Substitutions in a minibinder against the clostridial arginine repressor

The target was the arginine repressor from Clostridia: MKRARQQKILEIIRSRPVASQQELVEELRKAGFNVTQATVSRDLKELRLVKVATEEGWRYALPATELPAQEEKLRQLVQSAVVGIEVSGNLVVVKTLPGAAQGVASAVDRANWPEVIGTVAGDDTFIVVVRSARGLAQAVKARLYNLAFGER

The starting binder, and first working design, was: SEAILARFRRNMSRLRRYHQSQMDYVAEMRRYAREEGDGEGDEEELAEALRFIDEMEREANEYFRVLALQLILEAEAELANQ

Computed backbone of the complex, before any changes:
Amino acid sequence: MKRARQQKILEIIRSRPVASQQELVEELRKAGFNVTQATVSRDLKELRLVKVATEEGWRYALPATELPAQEEKLRQLVQSAVVGIEVSGNLVVVKTLPGAAQGVASAVDRANWPEVIGTVAGDDTFIVVVRSARGLAQAVKARLYNLAFGER
Amino acid sequence: SEAILARFRRNMSRLRRYHQSQMDYVAEMRRYAREEGDGEGDEEELAEALRFIDEMEREANEYFRVLALQLILEAEAELANQ
Repeated sequence: MKRARQQKILEIIRSRPVASQQELVEELRKAGFNVTQATVSRDLKELRLVKVATEEGWRYALPATELPAQEEKLRQLVQSAVVGIEVSGNLVVVKTLPGAAQGVASAVDRANWPEVIGTVAGDDTFIVVVRSARGLAQAVKARLYNLAFGER
Repeated sequence: SEAILARFRRNMSRLRRYHQSQMDYVAEMRRYAREEGDGEGDEEELAEALRFIDEMEREANEYFRVLALQLILEAEAELANQ
């Protein structure tokens, strides 16, 4: 619930300018989340979202350093814990060291890749659910593989 | 000051590298979308995948533009406060 709501916030602000908390509350309610402005305010702080000036006014965005930092953290976790990656249809099945699957899956979710619908994690395995479009699951496998085993 | 400008350059360089990795990935997604059909997928399925990938590319470019401007404005504000 909180994870799904926060992911939706990132999707909304990524797709179009949102300049107020009230507007964000309205968009979340349209998406089916029953939220208050206080909840959204806490989400903005937890997500480290800030208002950024543009020529057209203000909009919420991640700080300019946040996405590179999240990508680097994901790389470190995947390099340390992923042992295998396979595609099955629109699913990418990732094998990890024991106890690591939830942490790595959480980092994938926080990367907010548009082609990824979400993840489900057990103890040593997590599944990445990829949008059902041609080639996308193979691309996600390649992206994870390059993070885990690839050269920089 | 030199410290403010050095941090700005570091952050801009990190942002540019992140954006480049996104563009490289967009190219890879296009390659997989074109290759996966091996001639069996219909043209509509390929067109749909390419439209999704095109939108991803547009959003990544817009996000880079906004964040690069954020870095510039933050550096200008810090320099003005010295």

All structures and binding changes were computed by a structure prediction model that rated each variant's interface; none was measured.

1. L71Q replaced Leu71, on the binder's second helix, which lay against target Ala64. The mutant scored about level with the working design and was not kept. Gln71 found no lasting partner, while other contacts were both gained and lost, suggesting that this small nonpolar contact was dispensable.

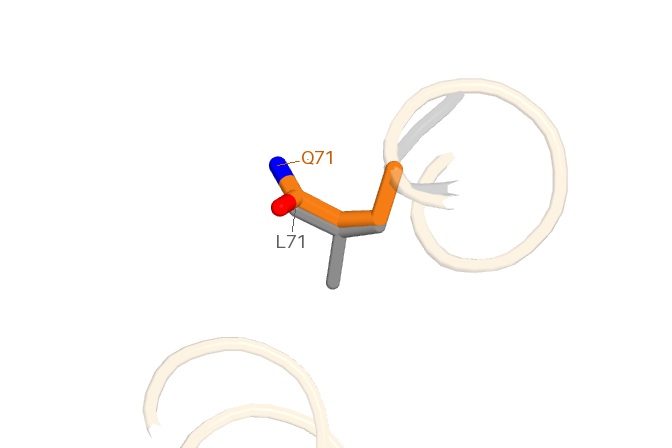
L71Q, with the old binder laid onto the new pose, the old side chain gray and the new one orange; target residues, blue in other close-ups, are too distant to be drawn. Dashes in these pictures mark polar contacts in a single prediction; the text follows the consensus of the predictions, so the two can differ.

2. L46D put an acid in place of second-helix Leu46, which rested on target Arg134. This mutant scored below the working design. Binder Asp46 and Glu45 formed salt bridges with Arg134, but the backbone of binder Ala33 lost its hydrogen bond to it. The charge pairs may not have made up for leucine's nonpolar packing along the arginine side chain.

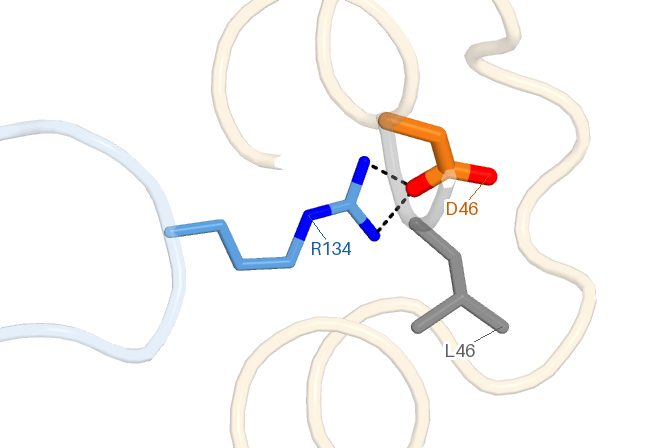
L46D beside target Arg134.

3. Y18F/M29Q/R65H/L71D altered both helices. On the first, Tyr18 had contacted target Leu67, Pro68 and Glu71, and Met29 target Leu136 and Ala139. On the second, Arg65 had grazed target Glu56, and Leu71 had met target Ala64. The combination scored far below the working design. The binder could not be placed reliably; polar groups at the formerly nonpolar positions 29 and 71 were a plausible cause, but no single substitution could be blamed.

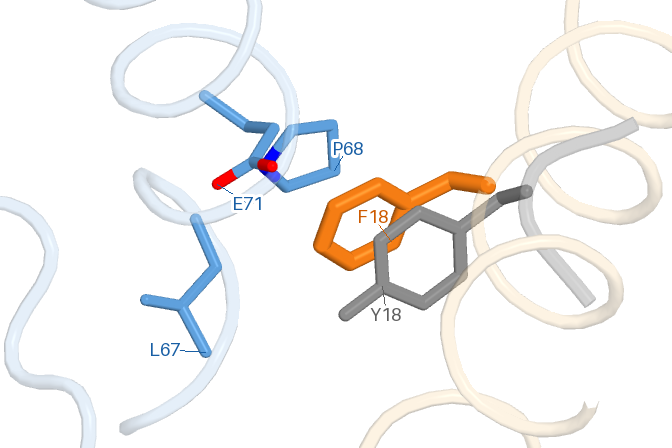
Y18F with target Leu67, Pro68 and Glu71.

4. I53L exchanged second-helix Ile53, which sat against target Leu136, for its isomer. The score fell below that of the working design. Leu53 only brushed Leu136, although binder Met29 and Tyr63 picked up contacts elsewhere. With size and hydrophobicity essentially unchanged, the position of the side-chain branch probably determined the fit.

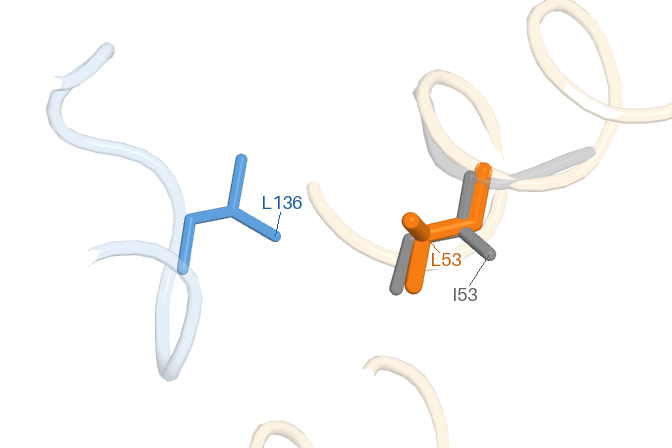
I53L next to target Leu136.

5. E59Y replaced second-helix Glu59, in marginal contact with target Arg14 and Ser15. The score was essentially unchanged, and the working design stood. Tyr59 leaned on target Arg14, as aromatic rings often do with arginine, but the added contact apparently contributed little.

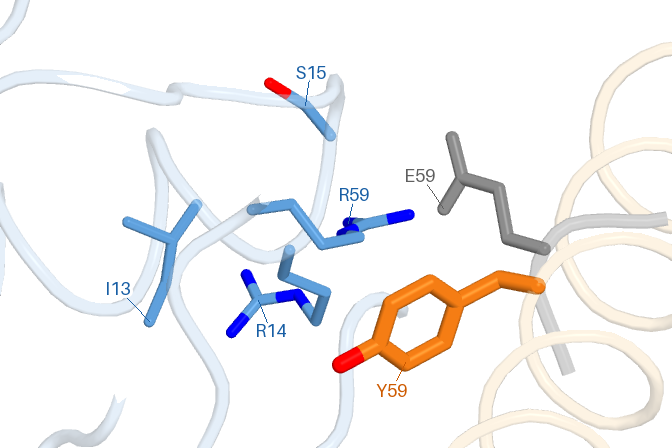
E59Y among target Ile13, Arg14, Ser15 and Arg59.

6. Y32H placed a smaller ring at first-helix Tyr32, which covered target Gly135, Gln138, Ala139 and Ala142. The mutant scored above the working design and took its place. His32 kept these contacts except that with Ala142. On the second helix, binder Tyr63, Val66 and Gln70 gained packing against target Ala61, Val52 and Ala64, respectively. The local contacts did not explain the gain, which may have reflected how the rest of the binder settled.

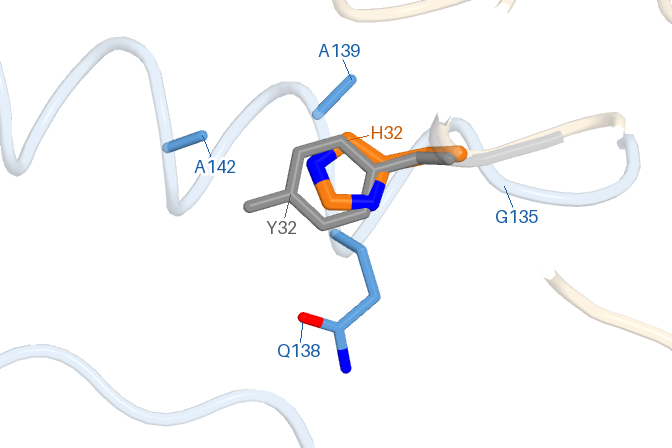
Y32H with target Gly135, Gln138, Ala139 and Ala142.

7. S21W/R34Y/A49D/M56F changed Ser21, which had no regular partner, and Arg34, which skimmed target Arg134, on the first helix. On the second, Ala49 had lain against Arg134 and Met56 against target Pro114. The result was a score far below the working design, with no dependable binding arrangement. Larger side chains might have crowded the interface, but their effects could not be separated.

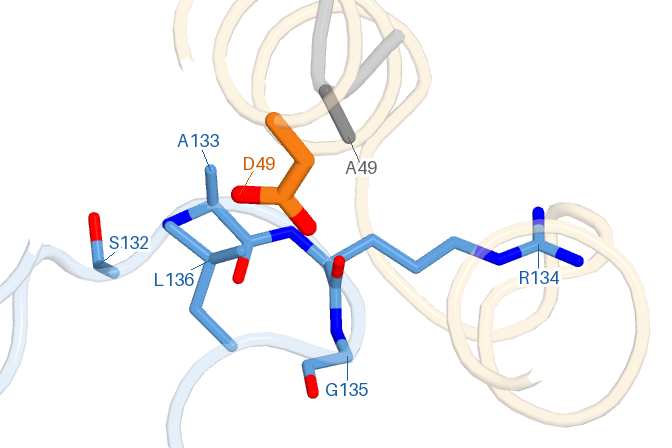
A49D, laid onto the earlier design's pose, with target Ser132, Ala133, Arg134, Gly135 and Leu136.

8. A33T/R34D/L46Q/M56Y involved the same region. Target Arg134 had been hydrogen-bonded to the backbone of binder Ala33, lightly touched by Arg34 and flanked by Leu46, while binder Met56 met target Pro114. The mutant scored far below the working design. Thr33 and Gln46 hydrogen-bonded to Arg134, Asp34 had no stable partner, and Tyr56 stayed on Pro114 while bonding to target Arg143. However, the binder shifted, and its Ile53 left target Leu136. The new hydrogen bonds may not have offset this and other lost packing.

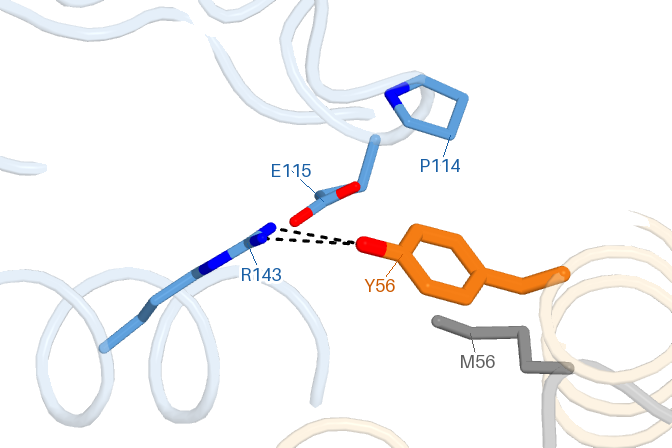
M56Y with target Pro114, Glu115 and Arg143.

9. R14I replaced the binder's own Arg14, a first-helix residue lying on target Pro68. It scored below the working design. Ile14 touched both Thr65 and Pro68 of the target, but binder Tyr63 lost its packing on target Ala61 and its hydrogen bond to the backbone of target Leu62. Binder Glu59 also left target Ser15. The local gain possibly came at the expense of the second helix's fit.

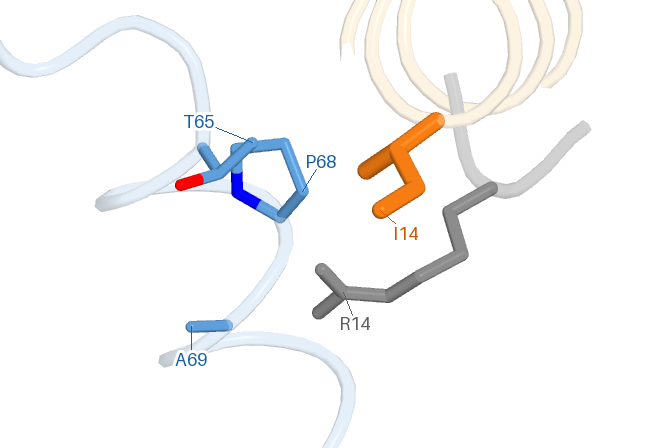
R14I near target Thr65, Pro68 and Ala69.

10. D42L put a nonpolar side chain at second-helix Asp42, which held target Arg134 through a salt bridge and a backbone hydrogen bond. The score dropped far below that of the working design, and no reliable complex was predicted. Because this was a single substitution, it pointed to Asp42 as an anchor, probably through its charge.

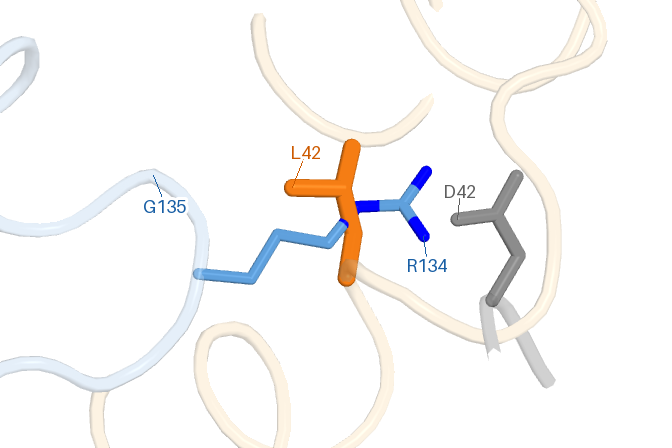
D42L, laid onto the earlier design's pose, with target Arg134 and Gly135.

11. L46R introduced a positive charge where binder Leu46 lay along target Arg134. The mutant came in below the working design. Arg46 preserved the packing but brought like charges together, which was probably unfavorable. Since aspartate had also lowered the score, a nonpolar residue appeared to suit this position better than either charge.

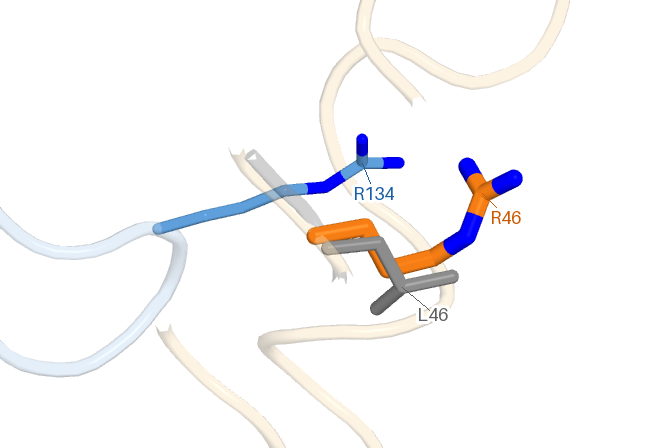
L46R alongside target Arg134.

12. R14G/E45Y/L46E/M56L replaced binder Arg14 and Met56, which rested on target Pro68 and Pro114, respectively, and binder Glu45 and Leu46, in faint and close contact with target Arg134. Together the substitutions scored below the working design. Glu46 formed a salt bridge with Arg134 and Leu56 remained on Pro114, but Gly14 and Tyr45 hardly reached the target. Binder Glu36 lost its hydrogen bond to the backbone of target Gly135. Glycine's low helix propensity or the loss of Leu46 could have contributed.

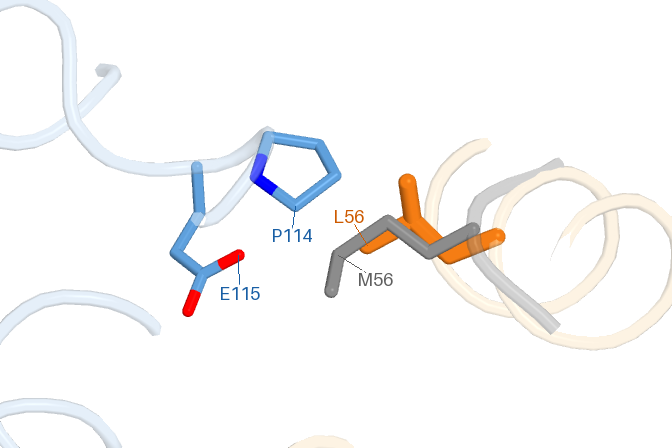
M56L with target Pro114 and Glu115.

13. D42P substituted proline for binder Asp42, the salt-bridge and hydrogen-bond partner of target Arg134. This mutant scored far below the working design, and its position on the target was uncertain. Proline restricts the backbone, but the similar result with leucine made loss of the carboxylate the simpler explanation.

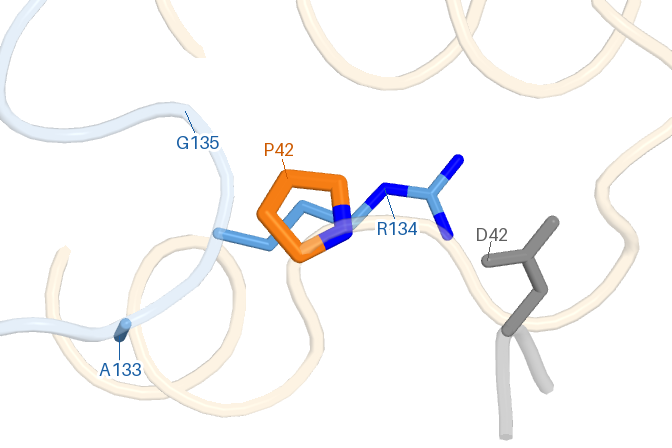
D42P, laid onto the earlier design's pose, with target Ala133, Arg134 and Gly135.

14. Q22N/Y25H/H32Y/E74L changed first-helix Gln22 and second-helix Glu74, neither of which consistently touched the target. Binder Tyr25 had hydrogen-bonded to target Glu115 and lain against it, Ala139 and Arg143, while binder His32 had covered target Gly135, Gln138 and Ala139. The combination scored above the working design and was carried forward. In a shifted pose, Asn22 hydrogen-bonded to Arg143, His25 kept the bond to Glu115, and the restored Tyr32 reached target Ala142 again. Leu74 settled against Leu10, Glu11 and Arg14 on a target helix. Binder Arg14 and Ser21 also gained polar contacts with target Glu72 and Glu71, respectively. The broader interface probably helped, although no substitution could be credited alone.

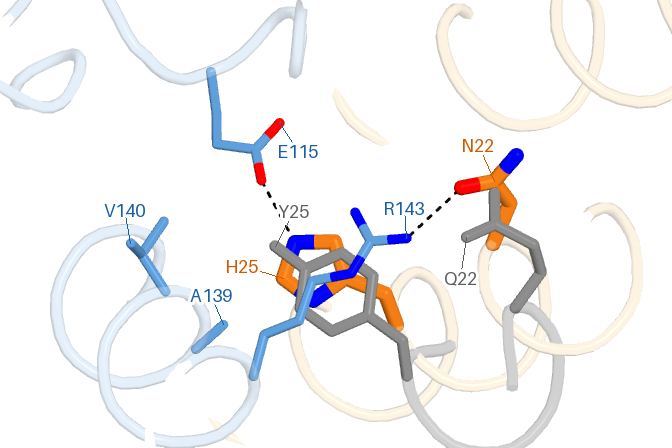
Y25H and Q22N with target Glu115, Ala139, Val140 and Arg143.

15. E59M removed the charge from binder Glu59, which now only just reached target Arg48. The mutant scored on a par with the working design and was set aside. Met59 contacted target Pro114 and binder Glu62 paired with Arg48, while binder Tyr63 left target Leu67. As with tyrosine, extra packing from position 59 seemed to bring no net benefit.

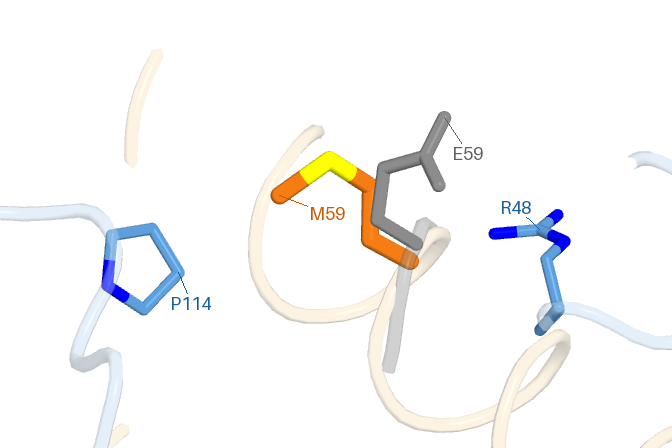
E59M with target Arg48 and Pro114.

16. Y32F removed the hydroxyl from binder Tyr32, which lay over target Gly135, Gln138, Ala139 and Ala142. There was no appreciable change in score, so tyrosine stayed. Phe32 made the same contacts, implying that the ring did the packing and the hydroxyl mattered little.

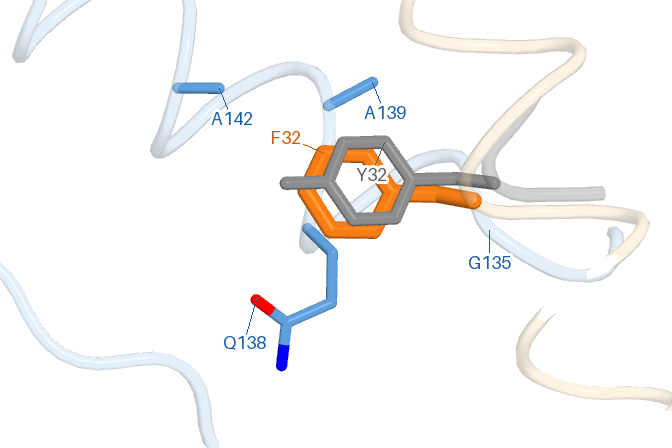
Y32F with target Gly135, Gln138, Ala139 and Ala142.

17. E36P replaced first-helix Glu36, which touched target Arg134 and hydrogen-bonded to the backbone of target Gly135. Its score roughly matched that of the working design, which was retained. Pro36 made only glancing contact with Arg134, and binder Leu46 lost its packing there, but the backbone of binder Glu35 gained a hydrogen bond to the arginine. This rearrangement may have compensated for the losses.

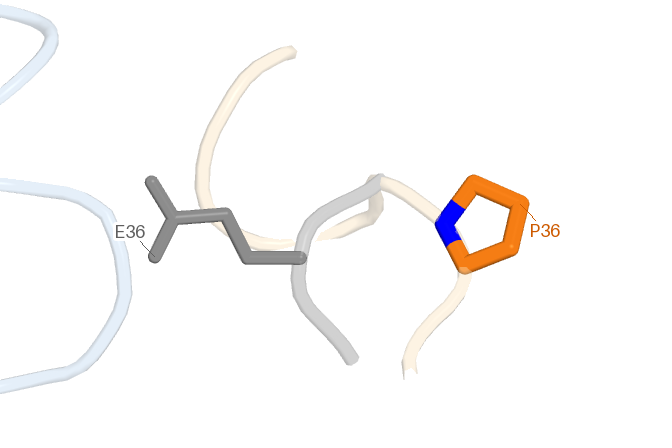
E36P, with the old binder laid onto the new pose and no target residue near enough to be drawn.

18. Y63Q exchanged second-helix Tyr63, which lay against target Arg48 and Leu67, for a smaller, flexible amide. The mutant scored above the working design and replaced it. Gln63 scarcely touched either residue, but binder Glu59, a helical turn away, formed a salt bridge with Arg48. Removing the ring may have given the arginine room to make this pairing.

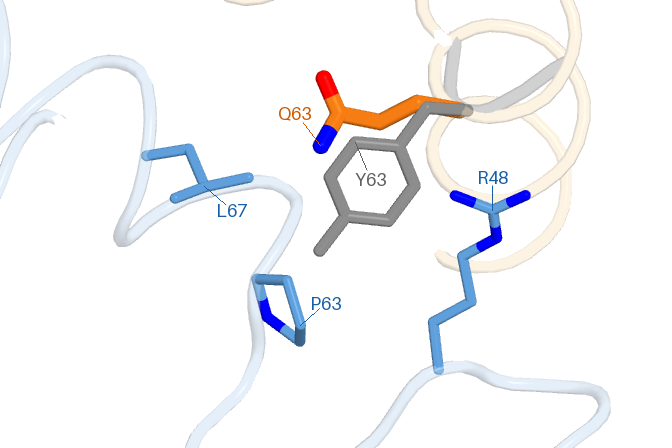
Y63Q with target Arg48, Pro63 and Leu67.

Mutant 18 was the best design overall. It differed from the start by Q22N/Y25H/Y63Q/E74L, scored far above it and had a confidently predicted interface. Its sequence was: SEAILARFRRNMSRLRRYHQSNMDHVAEMRRYAREEGDGEGDEEELAEALRFIDEMEREANEQFRVLALQLILLAEAELANQ

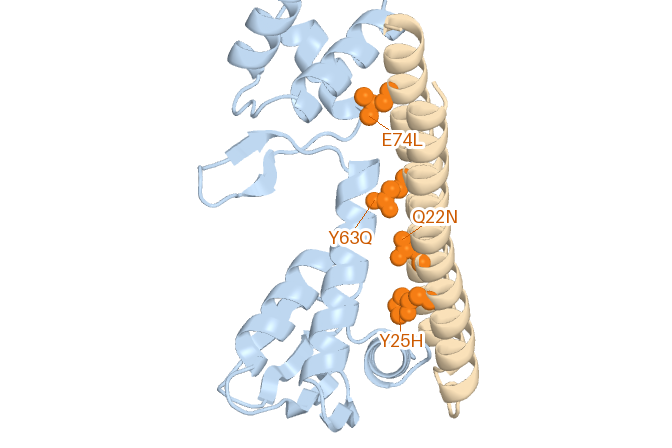
The final complex, with the target pale blue, the binder pale orange and the side chains that differ from the start as orange spheres.

Overall, the predictions favored a binder that engaged the target's Arg134 loop and the helix following it. The clearest preference was for aspartate at binder position 42, paired with Arg134. Nearby on the binder, isoleucine was favored over leucine at 53, against target Leu136, and leucine over either charge at 46, although Leu46 no longer made steady contact in the final complex. Binder Tyr18, Met29, Ala49, Phe52 and Met56 supplied further packing, but none was tested alone. Position 32 accepted several rings against the target helix, with histidine ahead of tyrosine in the starting background.

The higher-scoring designs also combined hydrogen-bonding side chains at binder positions 22 and 25, facing target Arg143 and Glu115, with leucine at 74 near target Leu10; these were supported only as a group. Glutamine was favored over tyrosine at binder position 63, where it accompanied a salt bridge from binder Glu59 to target Arg48. The predictions argued against removing the binder's Asp42, charging its position 46, changing the branching at 53 or replacing its Arg14 with isoleucine. An added salt bridge or packing contact was not in itself enough to improve predicted binding.